# Nanobody mutations against CbiX

The target is the cobalamin biosynthesis protein CbiX from Nitrospirales, possibly a single domain of it: MKALVMIAHGSRREEANAEFIALVGQVKTAVGSKCDFVEHCFLEIASPSLAEAIEHMIENGATYISIFPYFLNSGNHVLRDLPEIADRLTRQYPDCTITLLPYFGTFKGIAELISRHIPGNT

The starting binder is a nanobody, numbered sequentially along its chain: QVQLVESGGGLVQAGDSLTLSCAASGRTDSIRTVGWFRQHPGKEREFVASIYWDVGQAYYADSVKGRFTISRDDVKNMVYLQMNSLKPEDTAVYYCAASENYVPYRKPSLYDYWGQGTQVTVSS

Predicted structure:
Amino acid sequence: MKALVMIAHGSRREEANAEFIALVGQVKTAVGSKCDFVEHCFLEIASPSLAEAIEHMIENGATYISIFPYFLNSGNHVLRDLPEIADRLTRQYPDCTITLLPYFGTFKGIAELISRHIPGNT
Amino acid sequence: QVQLVESGGGLVQAGDSLTLSCAASGRTDSIRTVGWFRQHPGKEREFVASIYWDVGQAYYADSVKGRFTISRDDVKNMVYLQMNSLKPEDTAVYYCAASENYVPYRKPSLYDYWGQGTQVTVSS
């Protein structure tokens, strides 16, 4: 079964975490049958962690997991922390394919989306 | 089917620079990750660097970080490895590899396609 786990940094501000969780729910609807599971997790501060979310999905039968980093910029989390965690989990669960998607800030369309929200003369 | 052809290897002195090239042909629209691996005599292939084909996100082994740079040319379907400050321990056969998945990992088994290799020799 195929799974998507979306990861954000995590915040002490609970409302920010709830906003992310709501987005993950919308993504679950949008991906439809492409994924059997769509879950959220956090790198720090909030639960579940990436490892906990992946272990839970594997226990429920996931054999292919895509990690989506919900980050706008390529700092140490994107370039170091997430690859290291993914590598460790891949070694721990060799029968599961774990992939690390490009982070959100690299998505084509972001510039067009921003542009659409800029008020014009018309 | 994807074919990969490396070029640019050779003999250089310690401290020199060298650029390796990897030409991709065939069904390149399926590629997500391109990586460079190297093999020292008698050892297994080890990860050097990788780049996500469509977005340019790159990863490096600790032993080459700051000295090597991976880049791509979307128009020419080329991936480059710029190797600066070369050391004798960089002597190896260098392989270009490609995956249909986004794989920032150091495992050769995650790569579907391989080039034939190009020798790099760094004399002291």

All structures and binding outcomes here are computed predictions, and none is a measurement.

## The base of CDR3 and the CDR2 loop

Problem: With the starting design as the baseline, what does L110P do near the end of the binder's CDR3?

Solution: The variant ranks about the same, so the baseline stays. Neither leucine nor proline makes steady contact with the target. Binder Y105 gains a hydrogen bond and packing with target T90, without a net benefit.

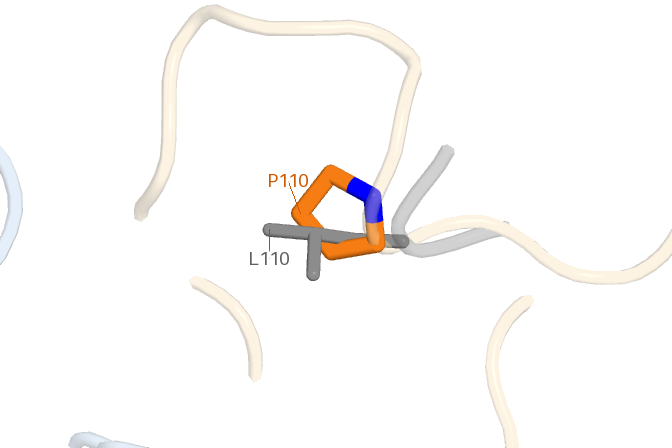
L110P is shown with the old side chain gray and the new one orange; target residues, blue in these close-ups, are too distant to be drawn here. The close-ups each come from a single predicted structure, whose polar contacts are dashed; some don't hold up in repeat predictions, and the text doesn't count them.

Problem: How does V55L, in the binder's CDR2, compare with the baseline?

Solution: It ranks worse and is dropped. Valine rests against target P102 and T106, whereas the leucine variant has no reliable predicted pose. A bulkier hydrophobic group may fit this spot poorly.

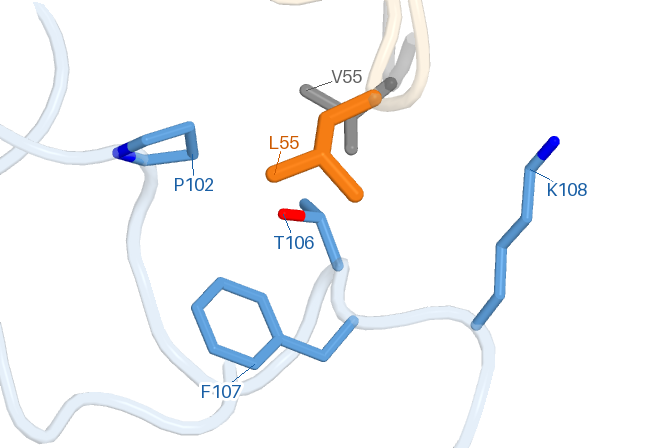
V55L is shown with target P102, T106, F107 and K108.

Problem: What happens when Y52D puts an acidic residue into CDR2?

Solution: The design ranks worse, and tyrosine stays. Binder Y52 hydrogen-bonds to the backbone of target L100 and lies against target P102. With aspartate, the binder cannot be placed with confidence. This short, charged side chain probably lacks both the reach and the flat surface of tyrosine.

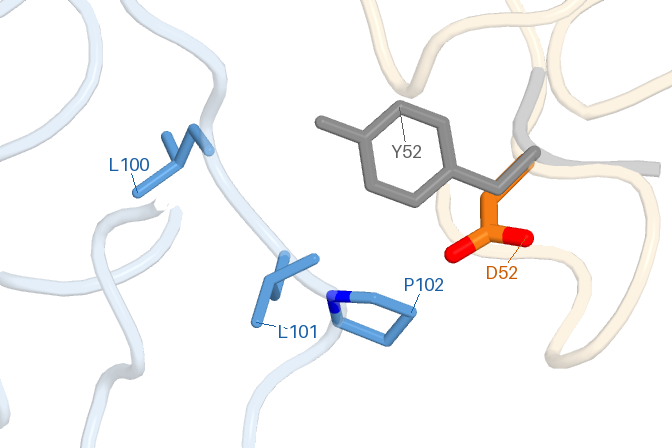
Y52D is overlaid on the baseline's pose, with target L100, L101 and P102.

Problem: How does CDR2 respond to a negative charge from V55E?

Solution: The ranking is essentially unchanged, and the mutation is not kept. Glutamate retains valine's contact with target P102 but loses the one with T106. Its flexible stem may supply some packing while the charged tip stays in water.

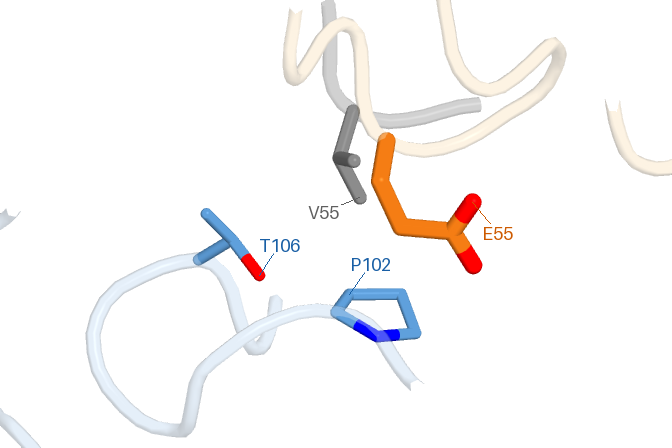
V55E is shown with target P102 and T106.

## Along the target's strands and loop

Problem: What comes of adding an aromatic ring to CDR3 with N101Y?

Solution: This variant ranks level with the baseline, which stands. Asparagine hydrogen-bonds to target Y64 and touches T99. Tyrosine gives up that bond and lies across target Y64, T97 and T99, while binder Y105 loses its packing against target I98. The gains and losses appear to cancel.

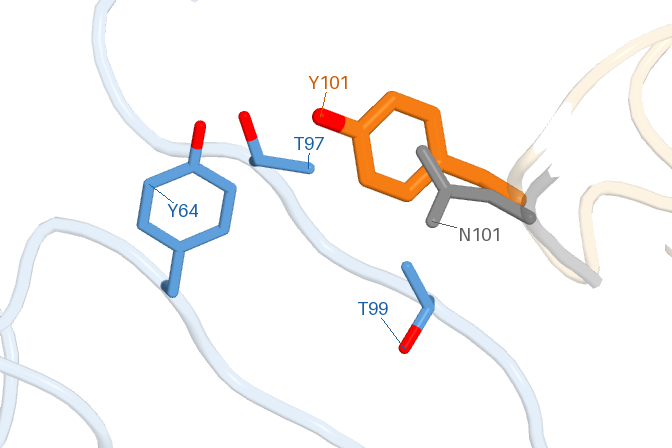
N101Y is shown with target Y64, T97 and T99.

Problem: Where does Y52R, a long basic side chain in CDR2, leave the design?

Solution: It ranks worse and is set aside. No dependable pose emerges to show a replacement for tyrosine's contacts with target L100 and P102. Since both charges fare poorly here, the site seems to prefer a neutral ring that can cover proline and present a hydroxyl to the backbone.

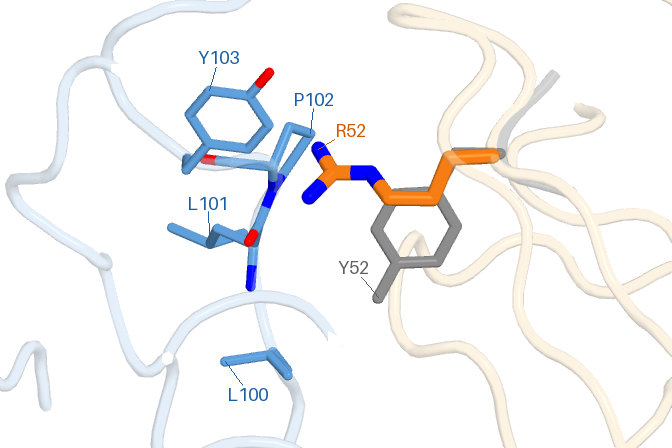
Y52R is overlaid on the baseline's pose, with target L100, L101, P102 and Y103.

Problem: What is the effect of the conservative CDR2 mutation V55I?

Solution: Isoleucine ranks worse, so valine remains. It adds just one carbon to the side chain that meets target P102 and T106, yet the pose becomes uncertain. Together with leucine, this suggests little room for branched bulk, a limit that slender, flexible glutamate may sidestep.

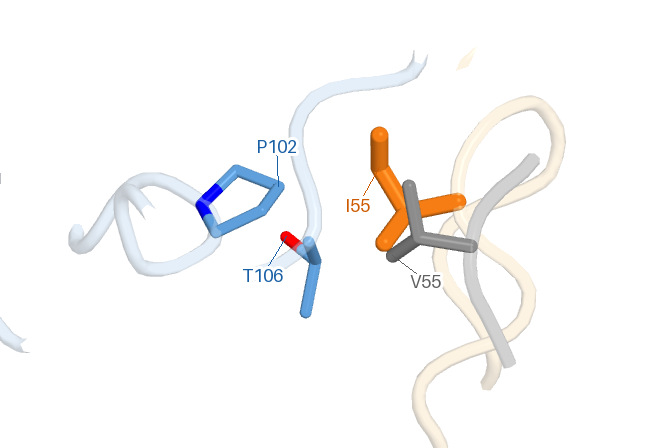
V55I is shown with target P102 and T106.

Problem: How does the binder fare with Y102L in CDR3?

Solution: The mutation ranks worse and is discarded. Binder Y102 forms a backbone-to-backbone hydrogen bond with target L100 and nestles against target L101 and P102. Leucine could in principle make the same bond, but the prediction settles on no convincing pose. The broad ring may help hold that backbone in place.

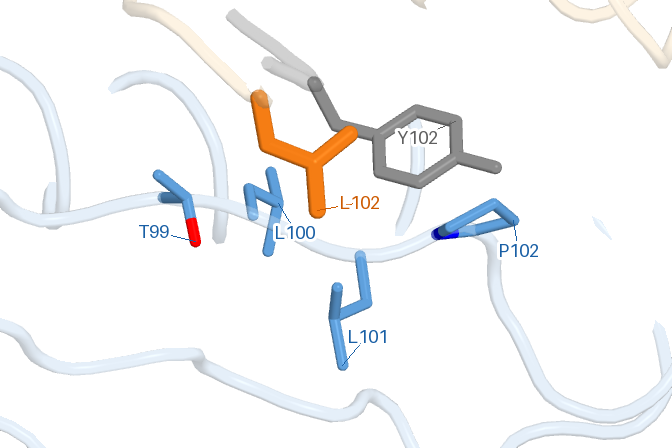
Y102L is overlaid on the baseline's pose, with target T99, L100, L101 and P102.

## The middle of CDR3

Problem: What follows when K107T shortens a CDR3 side chain and removes its charge?

Solution: The variant ranks better and becomes the baseline. Lysine only grazes target T90. Threonine lightly brushes D87 and R91 on the same target helix, and binder L110 now settles against target T90. A small, neutral residue may let the loop sit closer and avoid repulsion from target R91, though such faint contacts leave the cause uncertain.

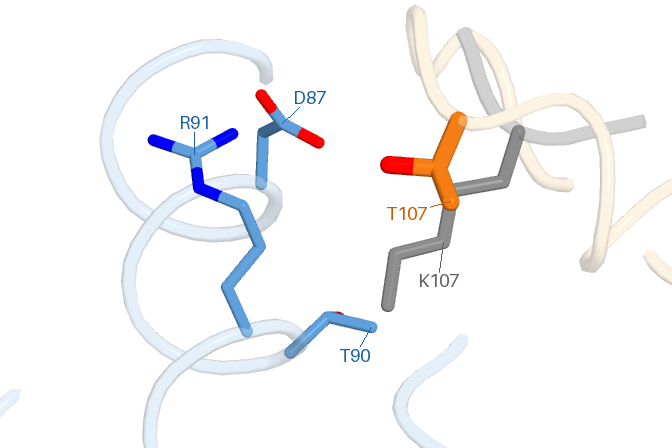
K107T is shown with target D87, T90 and R91.

Problem: On this K107T baseline, what does Y102H do in CDR3?

Solution: It ranks far worse and is not adopted. Tyrosine's contacts with target L100, L101 and P102 give way to an unreliable pose. Histidine is aromatic but smaller and more polar, so a ring alone seems insufficient against this nonpolar patch.

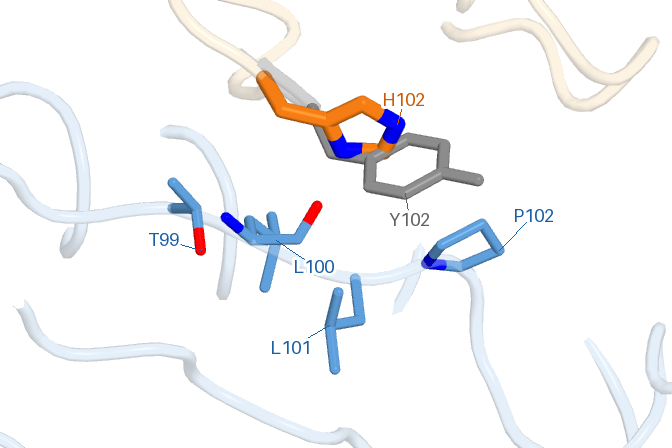
Y102H is shown with target T99, L100, L101 and P102.

Problem: How does enlarging the neighboring CDR3 residue through V103Y turn out?

Solution: The result ranks worse, leaving valine in place. Binder V103 makes only glancing contact with target I98, while tyrosine rests against target T99. The contacts do not explain the decline, but they show that adding one need not improve a design.

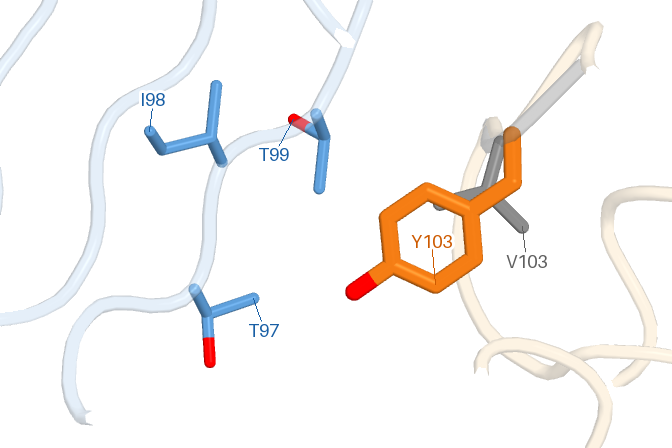
V103Y is shown with target T97, I98 and T99.

## Around the target's P102 and Y103

Problem: What happens when Q57L swaps an amide for a hydrophobic group in CDR2?

Solution: Leucine ranks better, and Q57L joins K107T in the baseline. Glutamine lies against target Y103 and, in the preceding baseline, also hydrogen-bonds to its backbone. Leucine keeps only the packing. A nonpolar partner for target Y103 is plausibly worth more than that bond, since an amide pays a price for shedding water.

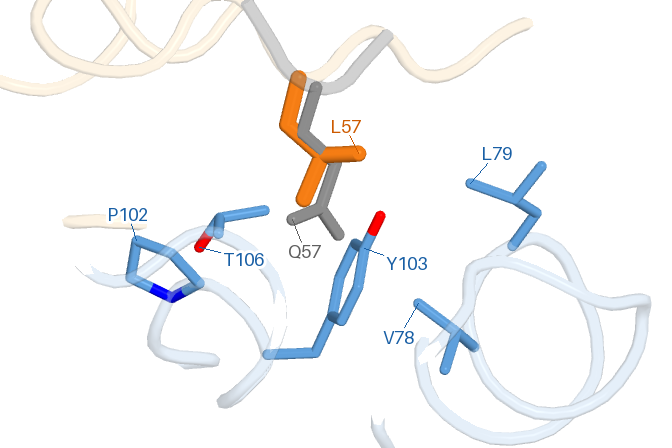
Q57L is shown with target V78, L79, P102, Y103 and T106.

Problem: With K107T and Q57L present, how does V55E compare in CDR2?

Solution: This time it ranks worse, and valine is retained. Both side chains touch target P102, so the contacts offer no explanation. A mutation that is neutral in one background can carry a cost in another.

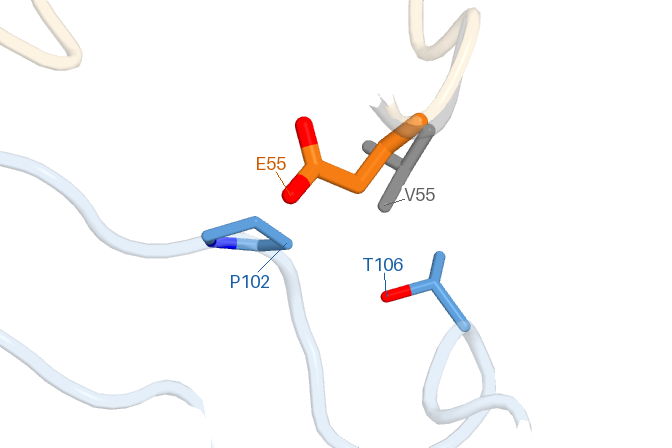
V55E is shown with target P102 and T106.

Problem: What does Y102P, a proline within CDR3, do to the design?

Solution: The variant ranks far worse and goes no further. Its placement on the target is doubtful. Proline removes the ring that covers target L101 and P102, restricts the backbone, and has no amide hydrogen to donate near target L100. Because leucine and histidine also fare poorly, losing the tyrosine side chain is the likely shared cause.

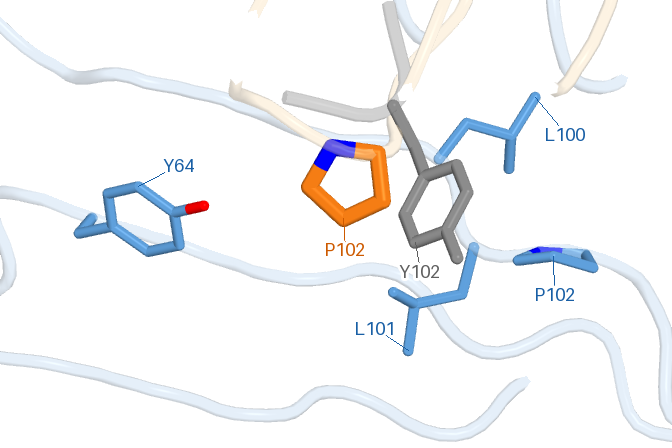
Y102P is overlaid on the baseline's pose, with target Y64, L100, L101 and P102.

## CDR3 against the target's helix

Problem: How does R106I, which replaces a CDR3 charge with a hydrophobic group, compare?

Solution: It ranks worse, so arginine stays. Binder R106 forms a salt bridge with target D87. Isoleucine instead leans against target E84 and D87, with its backbone hydrogen-bonding to D87.

Elsewhere, binder L57 reaches target P102, binder V103 meets target T99, and binder D62 forms a salt bridge with target R80. However, binder N101 loses target Y64 and T99, and binder Y102 loses target L101. A nonpolar group probably suits the acidic patch poorly, although the wider rearrangement could also be responsible.

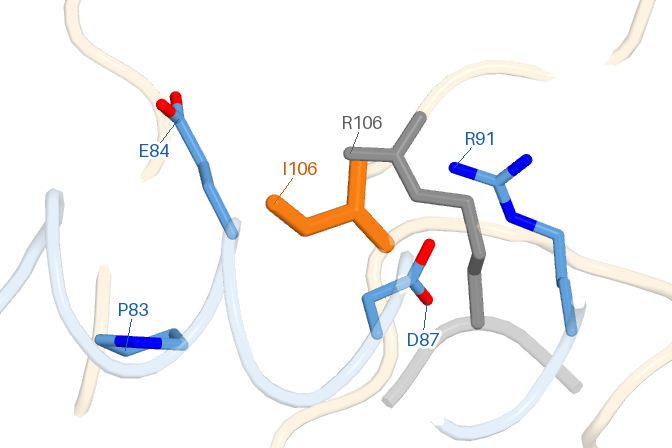
R106I is shown with target P83, E84, D87 and R91.

Problem: What does L110P do at the base of CDR3, now that the baseline carries K107T and Q57L?

Solution: Here it ranks better and is carried forward. Leucine rests against target T90, which proline hardly reaches, so the benefit seems indirect. The backbones of binder Y102 and T107 gain hydrogen bonds to target T99 and D87, respectively. Binder Y105 adds packing against target L100, while binder N101 loses target T99.

Proline may steady a loop shape that fits the target. Its neutral result in the starting design suggests that this depends on one or both of the other mutations.

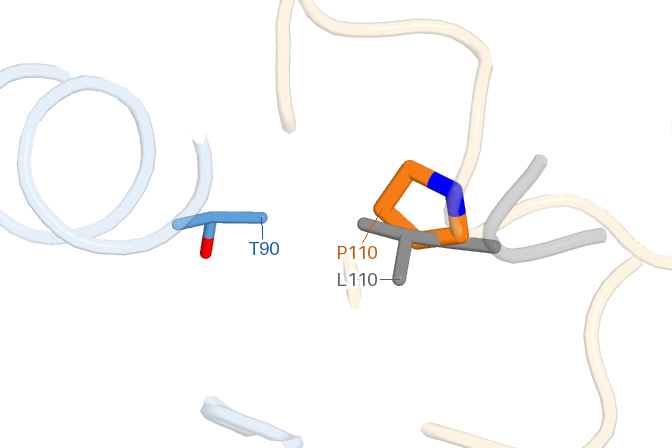
L110P is shown with target T90.

Problem: With all three mutations in the baseline, how does Y105Q in CDR3 fare?

Solution: Glutamine ranks far worse and is rejected. Binder Y105 spans the target's helix and strand, touching A86, D87, I98 and L100 and hydrogen-bonding to the backbones of I98 and L100. Glutamine keeps the D87 contact and the I98 bond, and adds packing and a hydrogen bond with target T90, but loses the rest.

Binder Y102 and T107 also lose their bonds to target T99 and R91, respectively. Binder N101 gains packing with target Y64 and T99, and binder K65 approaches the like-charged target R80. Polar bonding apparently cannot substitute for the ring that fills this groove.

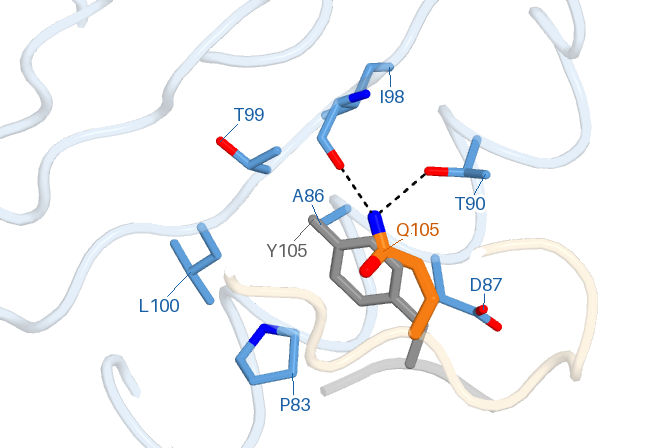
Y105Q is shown with target P83, A86, D87, T90, I98, T99 and L100.

Problem: What is the outcome of Y105L, a purely hydrophobic replacement at the same CDR3 position?

Solution: It too ranks far worse, and the baseline holds. Leucine touches only target P83 and makes none of tyrosine's hydrogen bonds. Binder P104 shifts from target P83 and L100 to A86 and D87. Binder N101 gains contact with target T99, while binder Y102 loses its bond to it. Taken with glutamine, this suggests that the groove needs both a broad ring and a polar tip.

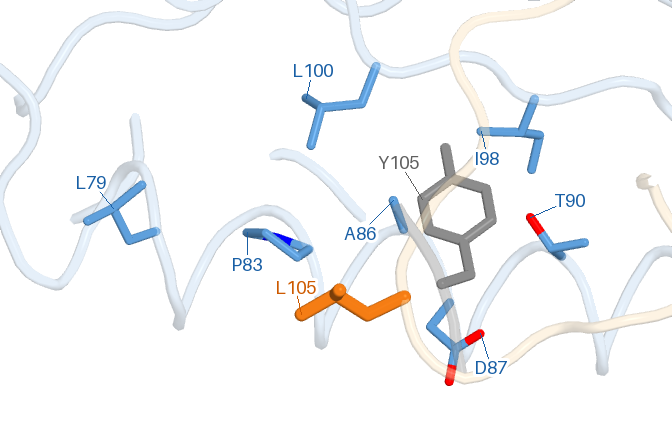
Y105L is shown with target L79, P83, A86, D87, T90, I98 and L100.

## The complex as a whole

The best design carries Q57L, K107T and L110P. It ranks far better than the starting design, and its interface is predicted with confidence: QVQLVESGGGLVQAGDSLTLSCAASGRTDSIRTVGWFRQHPGKEREFVASIYWDVGLAYYADSVKGRFTISRDDVKNMVYLQMNSLKPEDTAVYYCAASENYVPYRTPSPYDYWGQGTQVTVSS

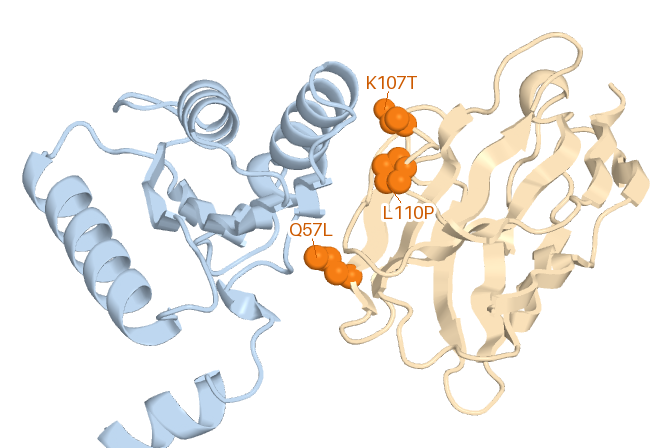
The final complex is shown with the target pale blue, the binder pale orange, and side chains that differ from the start as orange spheres.

## What CbiX wants from a binder

The predictions favor tyrosine at binder positions 52, 102 and 105, where every replacement tried ranks worse or far worse. Binder Y52 and Y102 both cover target P102 and hydrogen-bond to the backbone of target L100. Binder Y105 fills the groove between the target's helix and strand, bonding to the strand's backbone.

Around this core, the predictions favor compact valine at binder position 55 and nonpolar leucine at 57, beside target P102 and Y103. Small, polar threonine suits binder position 107, and in the final design it hydrogen-bonds to target D87 and R91. Proline at binder position 110 helps once Q57L and K107T are present, probably by shaping CDR3. Binder position 101 accepts asparagine or tyrosine in the starting background. Binder Y59 and P104 add packing near target P83, but neither is tested by mutation.

The predictions argue against charge at binder position 52, larger branched side chains or glutamate at 55, tyrosine at 103, and isoleucine in place of R106 beside the target's acidic patch. Above all, they favor keeping the three tyrosines and adjusting the residues around them.